User: The target is an ArpU family phage packaging/lysis transcriptional regulator from Enterococcus.

Target sequence: MLQFDYDKKQTQKNVKDFLRYGRKIRNMYQSSLSIRSSSNYSLAPSYGNGGHSDRVERAAMIRIEAQEEWKEIEAALNLMNDPNKTIIKQKFLSSDIPSDIECYMEMGLSSSAYYRLVPKALEEFAFCYRGGELVAWTY

Starting minibinder: MSEEIKKAIEIIKGLIDKLESLLSDEEGDPDEVHFNLALNFAMLYQIVKEADPEFEEEALEVFASGDPEKMRAFLEKLEEAIS

Reply: All structures and outcomes here come from computed predictions rather than measurements, so real binding may differ.

User: Does the binder swap Leu39Lys hurt or help binding?

Reply: Neither, by the prediction. Leu39, on the binder's second helix, lies against the target's Tyr6, Phe127 and Trp137. Lysine keeps only Phe127, while binder Phe63 moves from target Leu79 to Phe127 and Gly131, and binder His34 picks up target Met80. The gains may offset the losses. The starting sequence remains the best design so far.

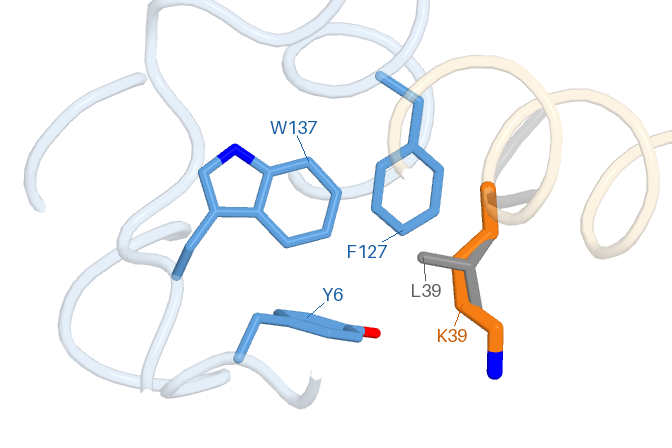
Leu39Lys beside target Tyr6, Phe127 and Trp137, with the old side chain gray, the new one orange and target residues blue. Dashes in these pictures mark polar contacts in a single prediction; the text follows the consensus of the predictions, so the two can differ.

User: Would you expect Glu32Tyr to destabilise the complex?

Reply: Yes, it is predicted to be far less stable. Binder Glu32, early in the second helix, forms a salt bridge with target Lys120. Tyrosine has no negative charge to offer, and the binder no longer has a reliable placement. That suggests the charge pair helps anchor it, though the ring's bulk could also matter.

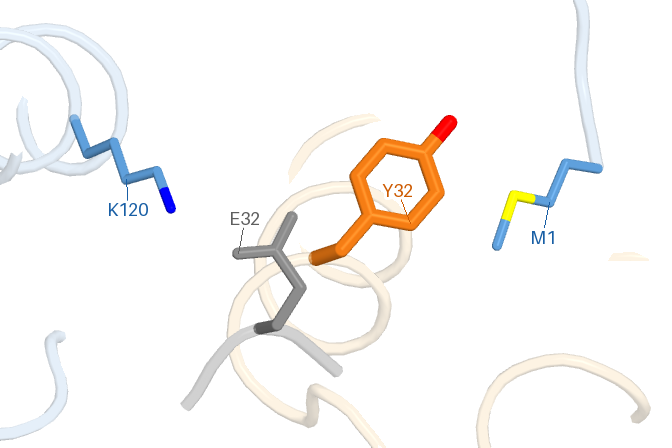
Glu32Tyr with target Met1 and Lys120.

User: What happens to affinity with Glu4Asp+Phe35Tyr+Leu39Phe?

Reply: Predicted affinity falls. In the binder's first helix, Glu4 rests on target Phe4, whereas the shorter aspartate only grazes target Leu2 and Gln3. Binder Phe35 sits against target Lys120, Glu123, Glu124 and Phe127; tyrosine stays there and hydrogen-bonds to Glu123. Phe39 keeps leucine's aromatic partners. These modest changes don't clearly explain the decline, and no single swap can be blamed.

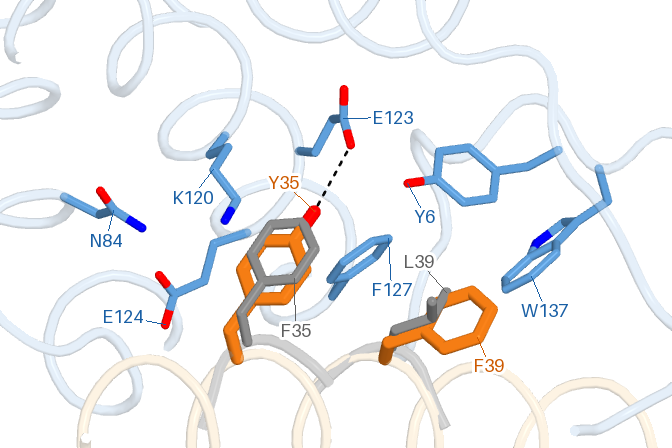
Phe35Tyr and Leu39Phe among target Tyr6, Lys120, Glu123, Glu124, Phe127 and Trp137.

User: Does Asp31His+Tyr45Leu+Gln46Asp bind more tightly than the best design so far?

Reply: No, much less tightly in the prediction. Binder Asp31 only brushes target Asn81, Asp82 and Pro83. Farther along the second helix, Tyr45 rests on target Gly131, while Gln46 hydrogen-bonds to that glycine's backbone and touches target Trp137. The variant has no dependable pose. Aspartate may be too short to replace the glutamine, but the other swaps could contribute.

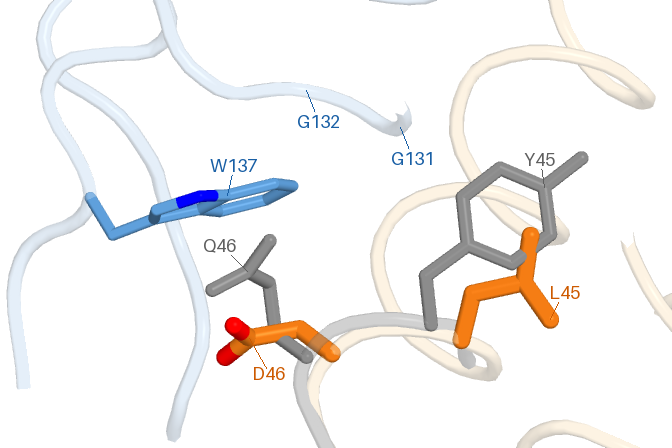
Gln46Asp and Tyr45Leu laid onto the earlier design's pose, near target Gly131, Gly132 and Trp137.

User: Does Ala38Asn+Tyr45Phe+Gln46Asn hurt or help?

Reply: It hurts predicted binding badly, leaving the binder's position uncertain. In the second helix, asparagine puts a short polar group where Ala38 meets target Phe127, and Phe45 keeps the ring that lies on target Gly131 but drops the hydroxyl. Position 46 is shortened again, so a lost backbone hydrogen bond is a plausible shared cause, though never isolated.

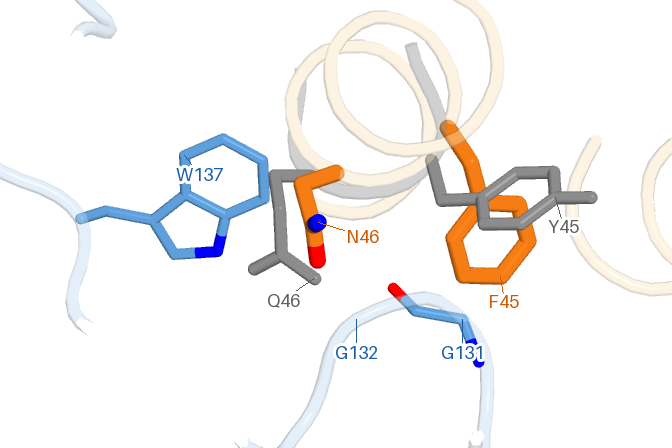
Gln46Asn and Tyr45Phe laid onto the earlier design's pose, near target Gly131, Gly132 and Trp137.

User: Would Phe35Leu destabilise the complex?

Reply: Yes, it is likely to be greatly destabilised. The binder's Phe35 ring lies between target Phe127 and the side chains of Lys120, Glu123 and Glu124, whose carbon stems can offer a nonpolar surface. Leucine is hydrophobic too, but smaller and branched, and no convincing complex emerges. Hydrophobicity alone appears insufficient here.

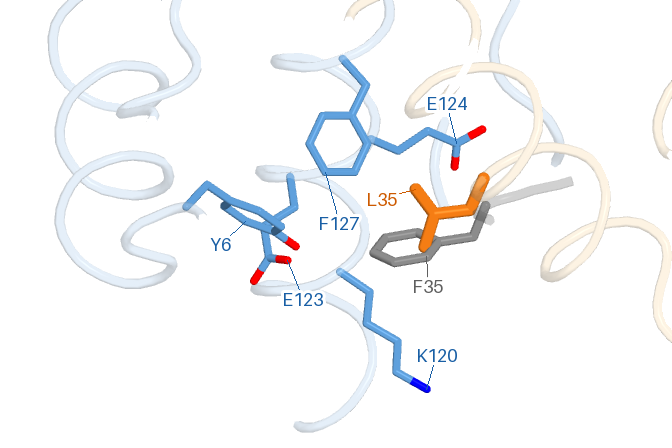
Phe35Leu with target Tyr6, Lys120, Glu123, Glu124 and Phe127.

User: What does Phe35Gln do to affinity?

Reply: Computed affinity drops sharply. Glutamine could in principle hydrogen-bond to the charged target residues around binder position 35, yet the binder finds no settled pose. Like leucine, it lacks the broad, flat face that phenylalanine presents to this site, which may be what matters.

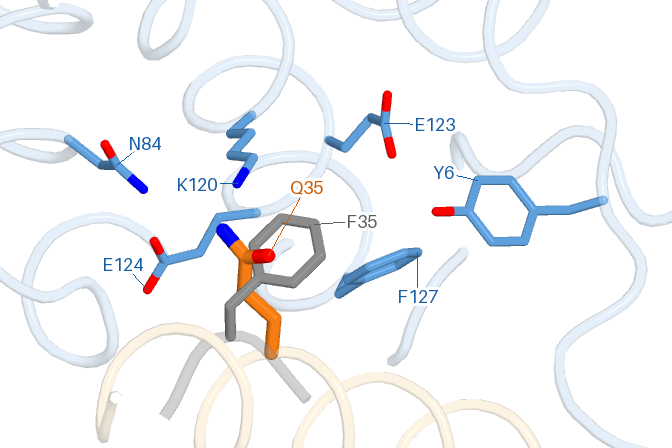
Phe35Gln with target Tyr6, Asn84, Lys120, Glu123, Glu124 and Phe127.

User: Does Ile47Val bind more tightly than the best design so far?

Reply: No, it is predicted to bind about as tightly. Ile47, late in the binder's second helix, touches target Phe4. Valine, one carbon smaller, has no lasting contact with the target, and binder Met43 also loses target Leu2. These contacts seem peripheral. The swap is not carried forward.

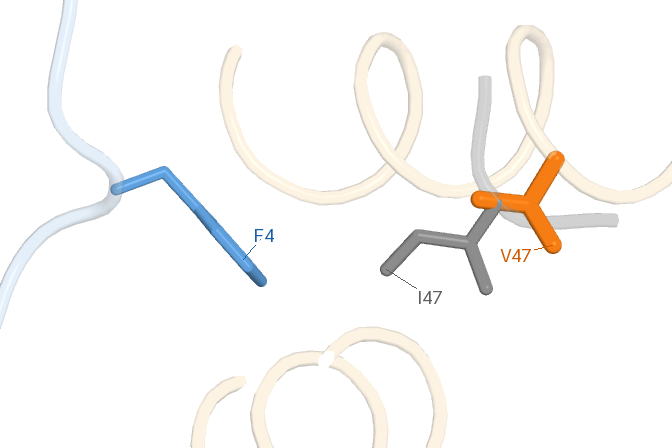
Ile47Val beside target Phe4.

User: Does Phe35Tyr+Tyr45Trp+Phe63Val hurt or help?

Reply: It hurts heavily in the prediction, with no trustworthy pose remaining. The binder gains a hydroxyl at position 35, a larger ring where Tyr45 meets target Gly131, and a much smaller side chain where Phe63, on the third helix, meets target Leu79. An earlier design held its pose with Tyr35, so crowding at 45 or a gap at 63 may contribute.

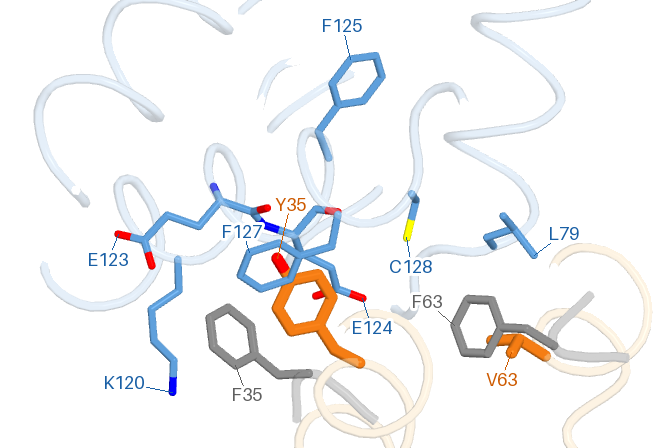
Phe35Tyr and Phe63Val laid onto the earlier design's pose, near target Leu79, Lys120, Glu123, Glu124 and Phe127.

User: Would you expect Glu4Leu+Glu32Phe+Leu39Asp to destabilise the complex?

Reply: Yes, severely, according to the prediction, and the binder cannot be placed with confidence. Leucine makes the binder's contact with target Phe4 nonpolar. Phe32 cannot form the salt bridge to target Lys120, and Asp39 brings a short, charged group to the target's Tyr6, Phe127 and Trp137 rings. Either of those last two changes could be costly.

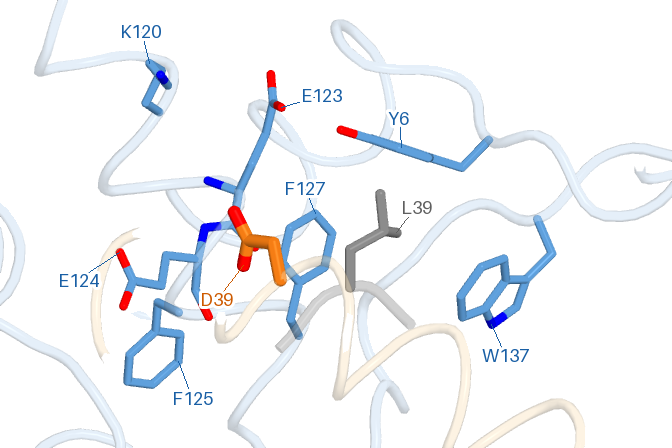
Leu39Asp laid onto the earlier design's pose, near target Tyr6, Glu123, Phe127 and Trp137.

User: What happens to affinity with Glu32Tyr+Ala42Trp+Ile47Leu?

Reply: Modelled affinity falls steeply, and the pose becomes unreliable. Binder Ala42, in the second helix, fits against target Phe127 and Trp137, where tryptophan may lack room. Leu47 reshapes the side chain next to target Phe4. But Glu32Tyr is very damaging on its own, so this design says little about the other swaps.

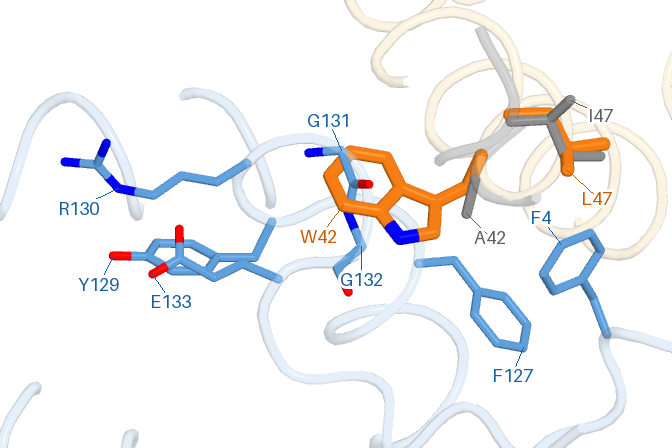
Ala42Trp and Ile47Leu laid onto the earlier design's pose, near target Phe4, Phe127, Arg130 and Gly131.

User: Does Ala38Gln+Met43Gln+Leu60Ala bind more tightly than the best design so far?

Reply: No, less tightly, as modelled. Binder Gln38 keeps alanine's contact with target Phe127 and reaches Cys128. Gln43, also in the second helix, keeps methionine's contacts with target Leu2, Phe4 and Trp137 and adds a hydrogen bond to the Phe4 backbone. On the third helix, Ala60 loses leucine's faint contact with target Gly131. The added contacts don't account for the decline; placing polar groups against nonpolar surfaces might.

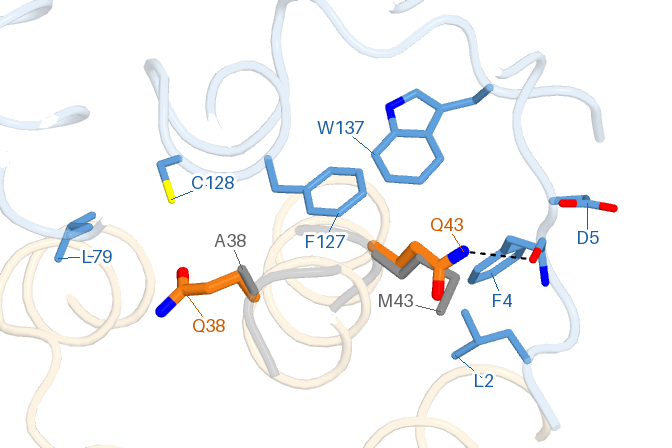
Met43Gln and Ala38Gln with target Leu2, Phe4, Leu79, Phe127, Cys128 and Trp137.

User: Does Phe35Trp hurt or help?

Reply: It is predicted to hurt a great deal, leaving no well-defined complex. Tryptophan is aromatic, but its double ring may not fit among target Lys120, Glu123, Glu124 and Phe127. Since leucine and glutamine also fare poorly, while tyrosine at least keeps a pose, binder position 35 seems to need a single six-membered ring.

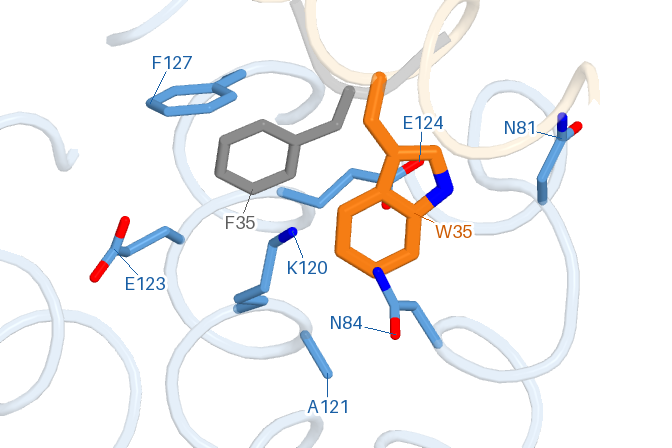
Phe35Trp laid onto the earlier design's pose, near target Lys120, Glu123, Glu124 and Phe127.

User: Would Glu4Trp+Leu39Val+Ala64Thr destabilise the complex?

Reply: Yes, a large loss of stability is expected, with the binder's placement in doubt. Binder Trp4 adds bulk beside target Phe4, and Thr64 enlarges a third-helix residue that just skims target Leu79. Val39 may fall short of the aromatic rings leucine touches. Valine and threonine also suit helices poorly, but the individual effects can't be separated.

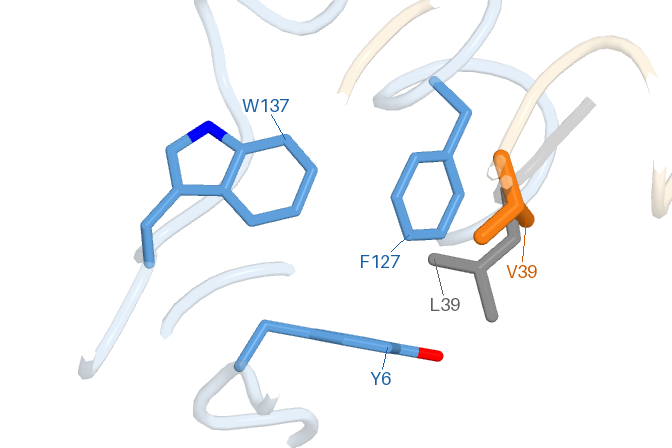
Leu39Val with target Tyr6, Phe127 and Trp137.

User: What happens to affinity with His34Gln?

Reply: Predicted affinity falls. From the binder's second helix, His34 hydrogen-bonds to the target's Leu79 backbone and Glu124 and leans on Asn81. Glutamine gives these up and merely grazes target Asp82, while binder Met43 loses target Leu2. Although glutamine can form hydrogen bonds, it apparently doesn't reproduce the ring's geometry.

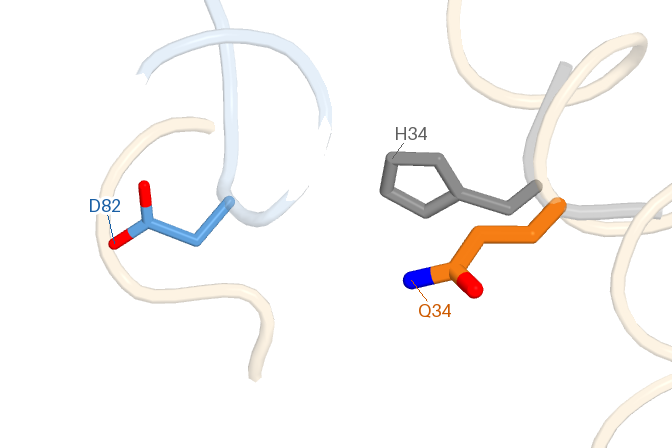
His34Gln near target Asp82, with the old binder laid onto the new pose.

User: Does Glu4Asp+Ala38Lys+Leu39Arg bind more tightly than the best design so far?

Reply: Yes, far more tightly in the prediction, making it the best design so far. Binder Asp4 still touches target Phe4. Where Ala38 meets only target Phe127, Lys38 also lies along Cys128 and Glu124, forms a salt bridge with Glu124 and hydrogen-bonds to the Leu79 backbone. Binder His34 loses its contacts there, so lysine seems to take over its role.

Binder Arg39 keeps target Tyr6 and Phe127, gives up Trp137, and gains a salt bridge to Asp5 and a hydrogen bond to the Phe4 backbone. Binder Phe63 adds target Phe127 and Gly131. Long, positive side chains plausibly work by covering the aromatic patch while reaching the acids around it, though no swap earns the credit alone.

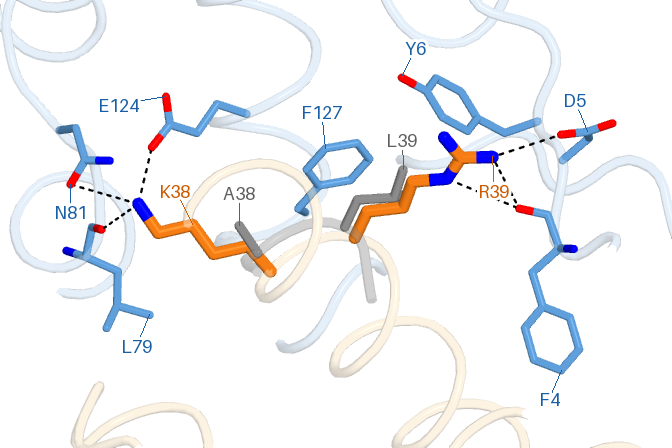
Leu39Arg and Ala38Lys with target Phe4, Asp5, Tyr6, Leu79, Glu124 and Phe127.

User: On that background, does Asp31Tyr hurt or help?

Reply: It helps predicted binding and is kept. Asp31, early in the binder's second helix, hardly reaches target Asn81. Tyrosine settles against target Pro83, Asn84, Leu117 and Lys120 and hydrogen-bonds to Asn84, so its ring and hydroxyl appear to occupy a previously unused patch. Binder His34 also regains target Asn81, Lys38 rests on Leu79, and Gln46 touches Trp137.

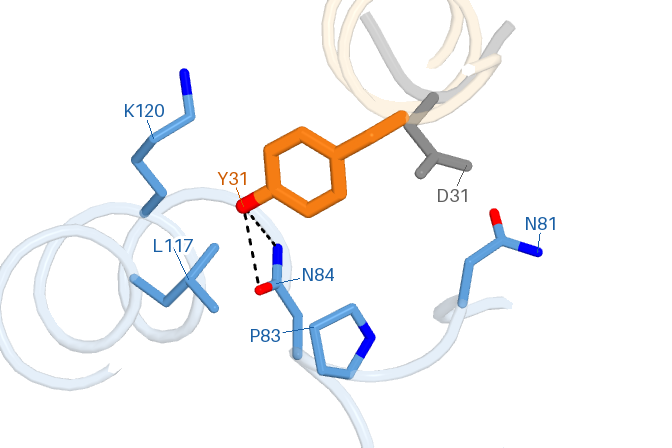
Asp31Tyr with target Asn81, Pro83, Asn84, Leu117 and Lys120.

User: Which design is best overall?

Reply: The one carrying Glu4Asp+Asp31Tyr+Ala38Lys+Leu39Arg. It is predicted to bind far better than the start, with a confidently modelled interface.

Its sequence is: MSEDIKKAIEIIKGLIDKLESLLSDEEGDPYEVHFNLKRNFAMLYQIVKEADPEFEEEALEVFASGDPEKMRAFLEKLEEAIS

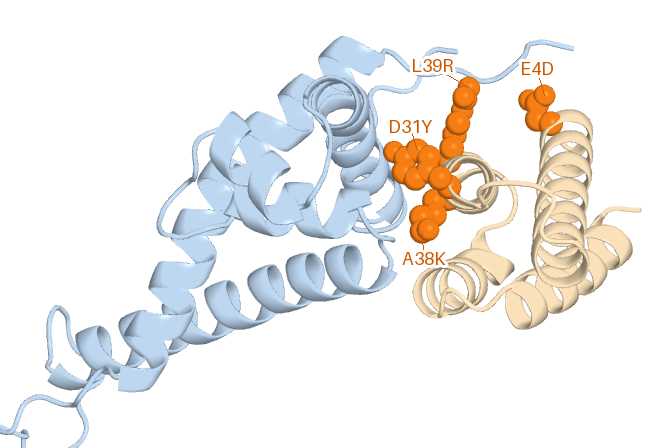
The whole final complex, with the target pale blue, the binder pale orange and side chains that differ from the start as orange spheres.

User: What does this target want from a binder?

Reply: The predictions favor a second helix that covers target Phe127 and pairs with the surrounding charges. The clearest evidence supports binder Phe35 at the centre, Glu32 opposite target Lys120, and Tyr31 against target Pro83, Asn84 and Leu117. Lys38 and Arg39 are favored as a combination, reaching target Glu124 and Asp5; lysine alone at 39 brings no gain. Binder His34 helps in the starting design, though its hydrogen bonds give way alongside Lys38.

With less certainty, the predictions favor a small residue at binder position 42, nonpolar Met43 against target Phe4 and Trp137, Tyr45 and Gln46 at target Gly131, and Phe63 against target Leu79. Position 47 tolerates trimming. They argue against leucine, glutamine or tryptophan at 35, an aromatic in place of the acid at 32 and, on evidence from combined swaps only, short side chains at 39 or 46.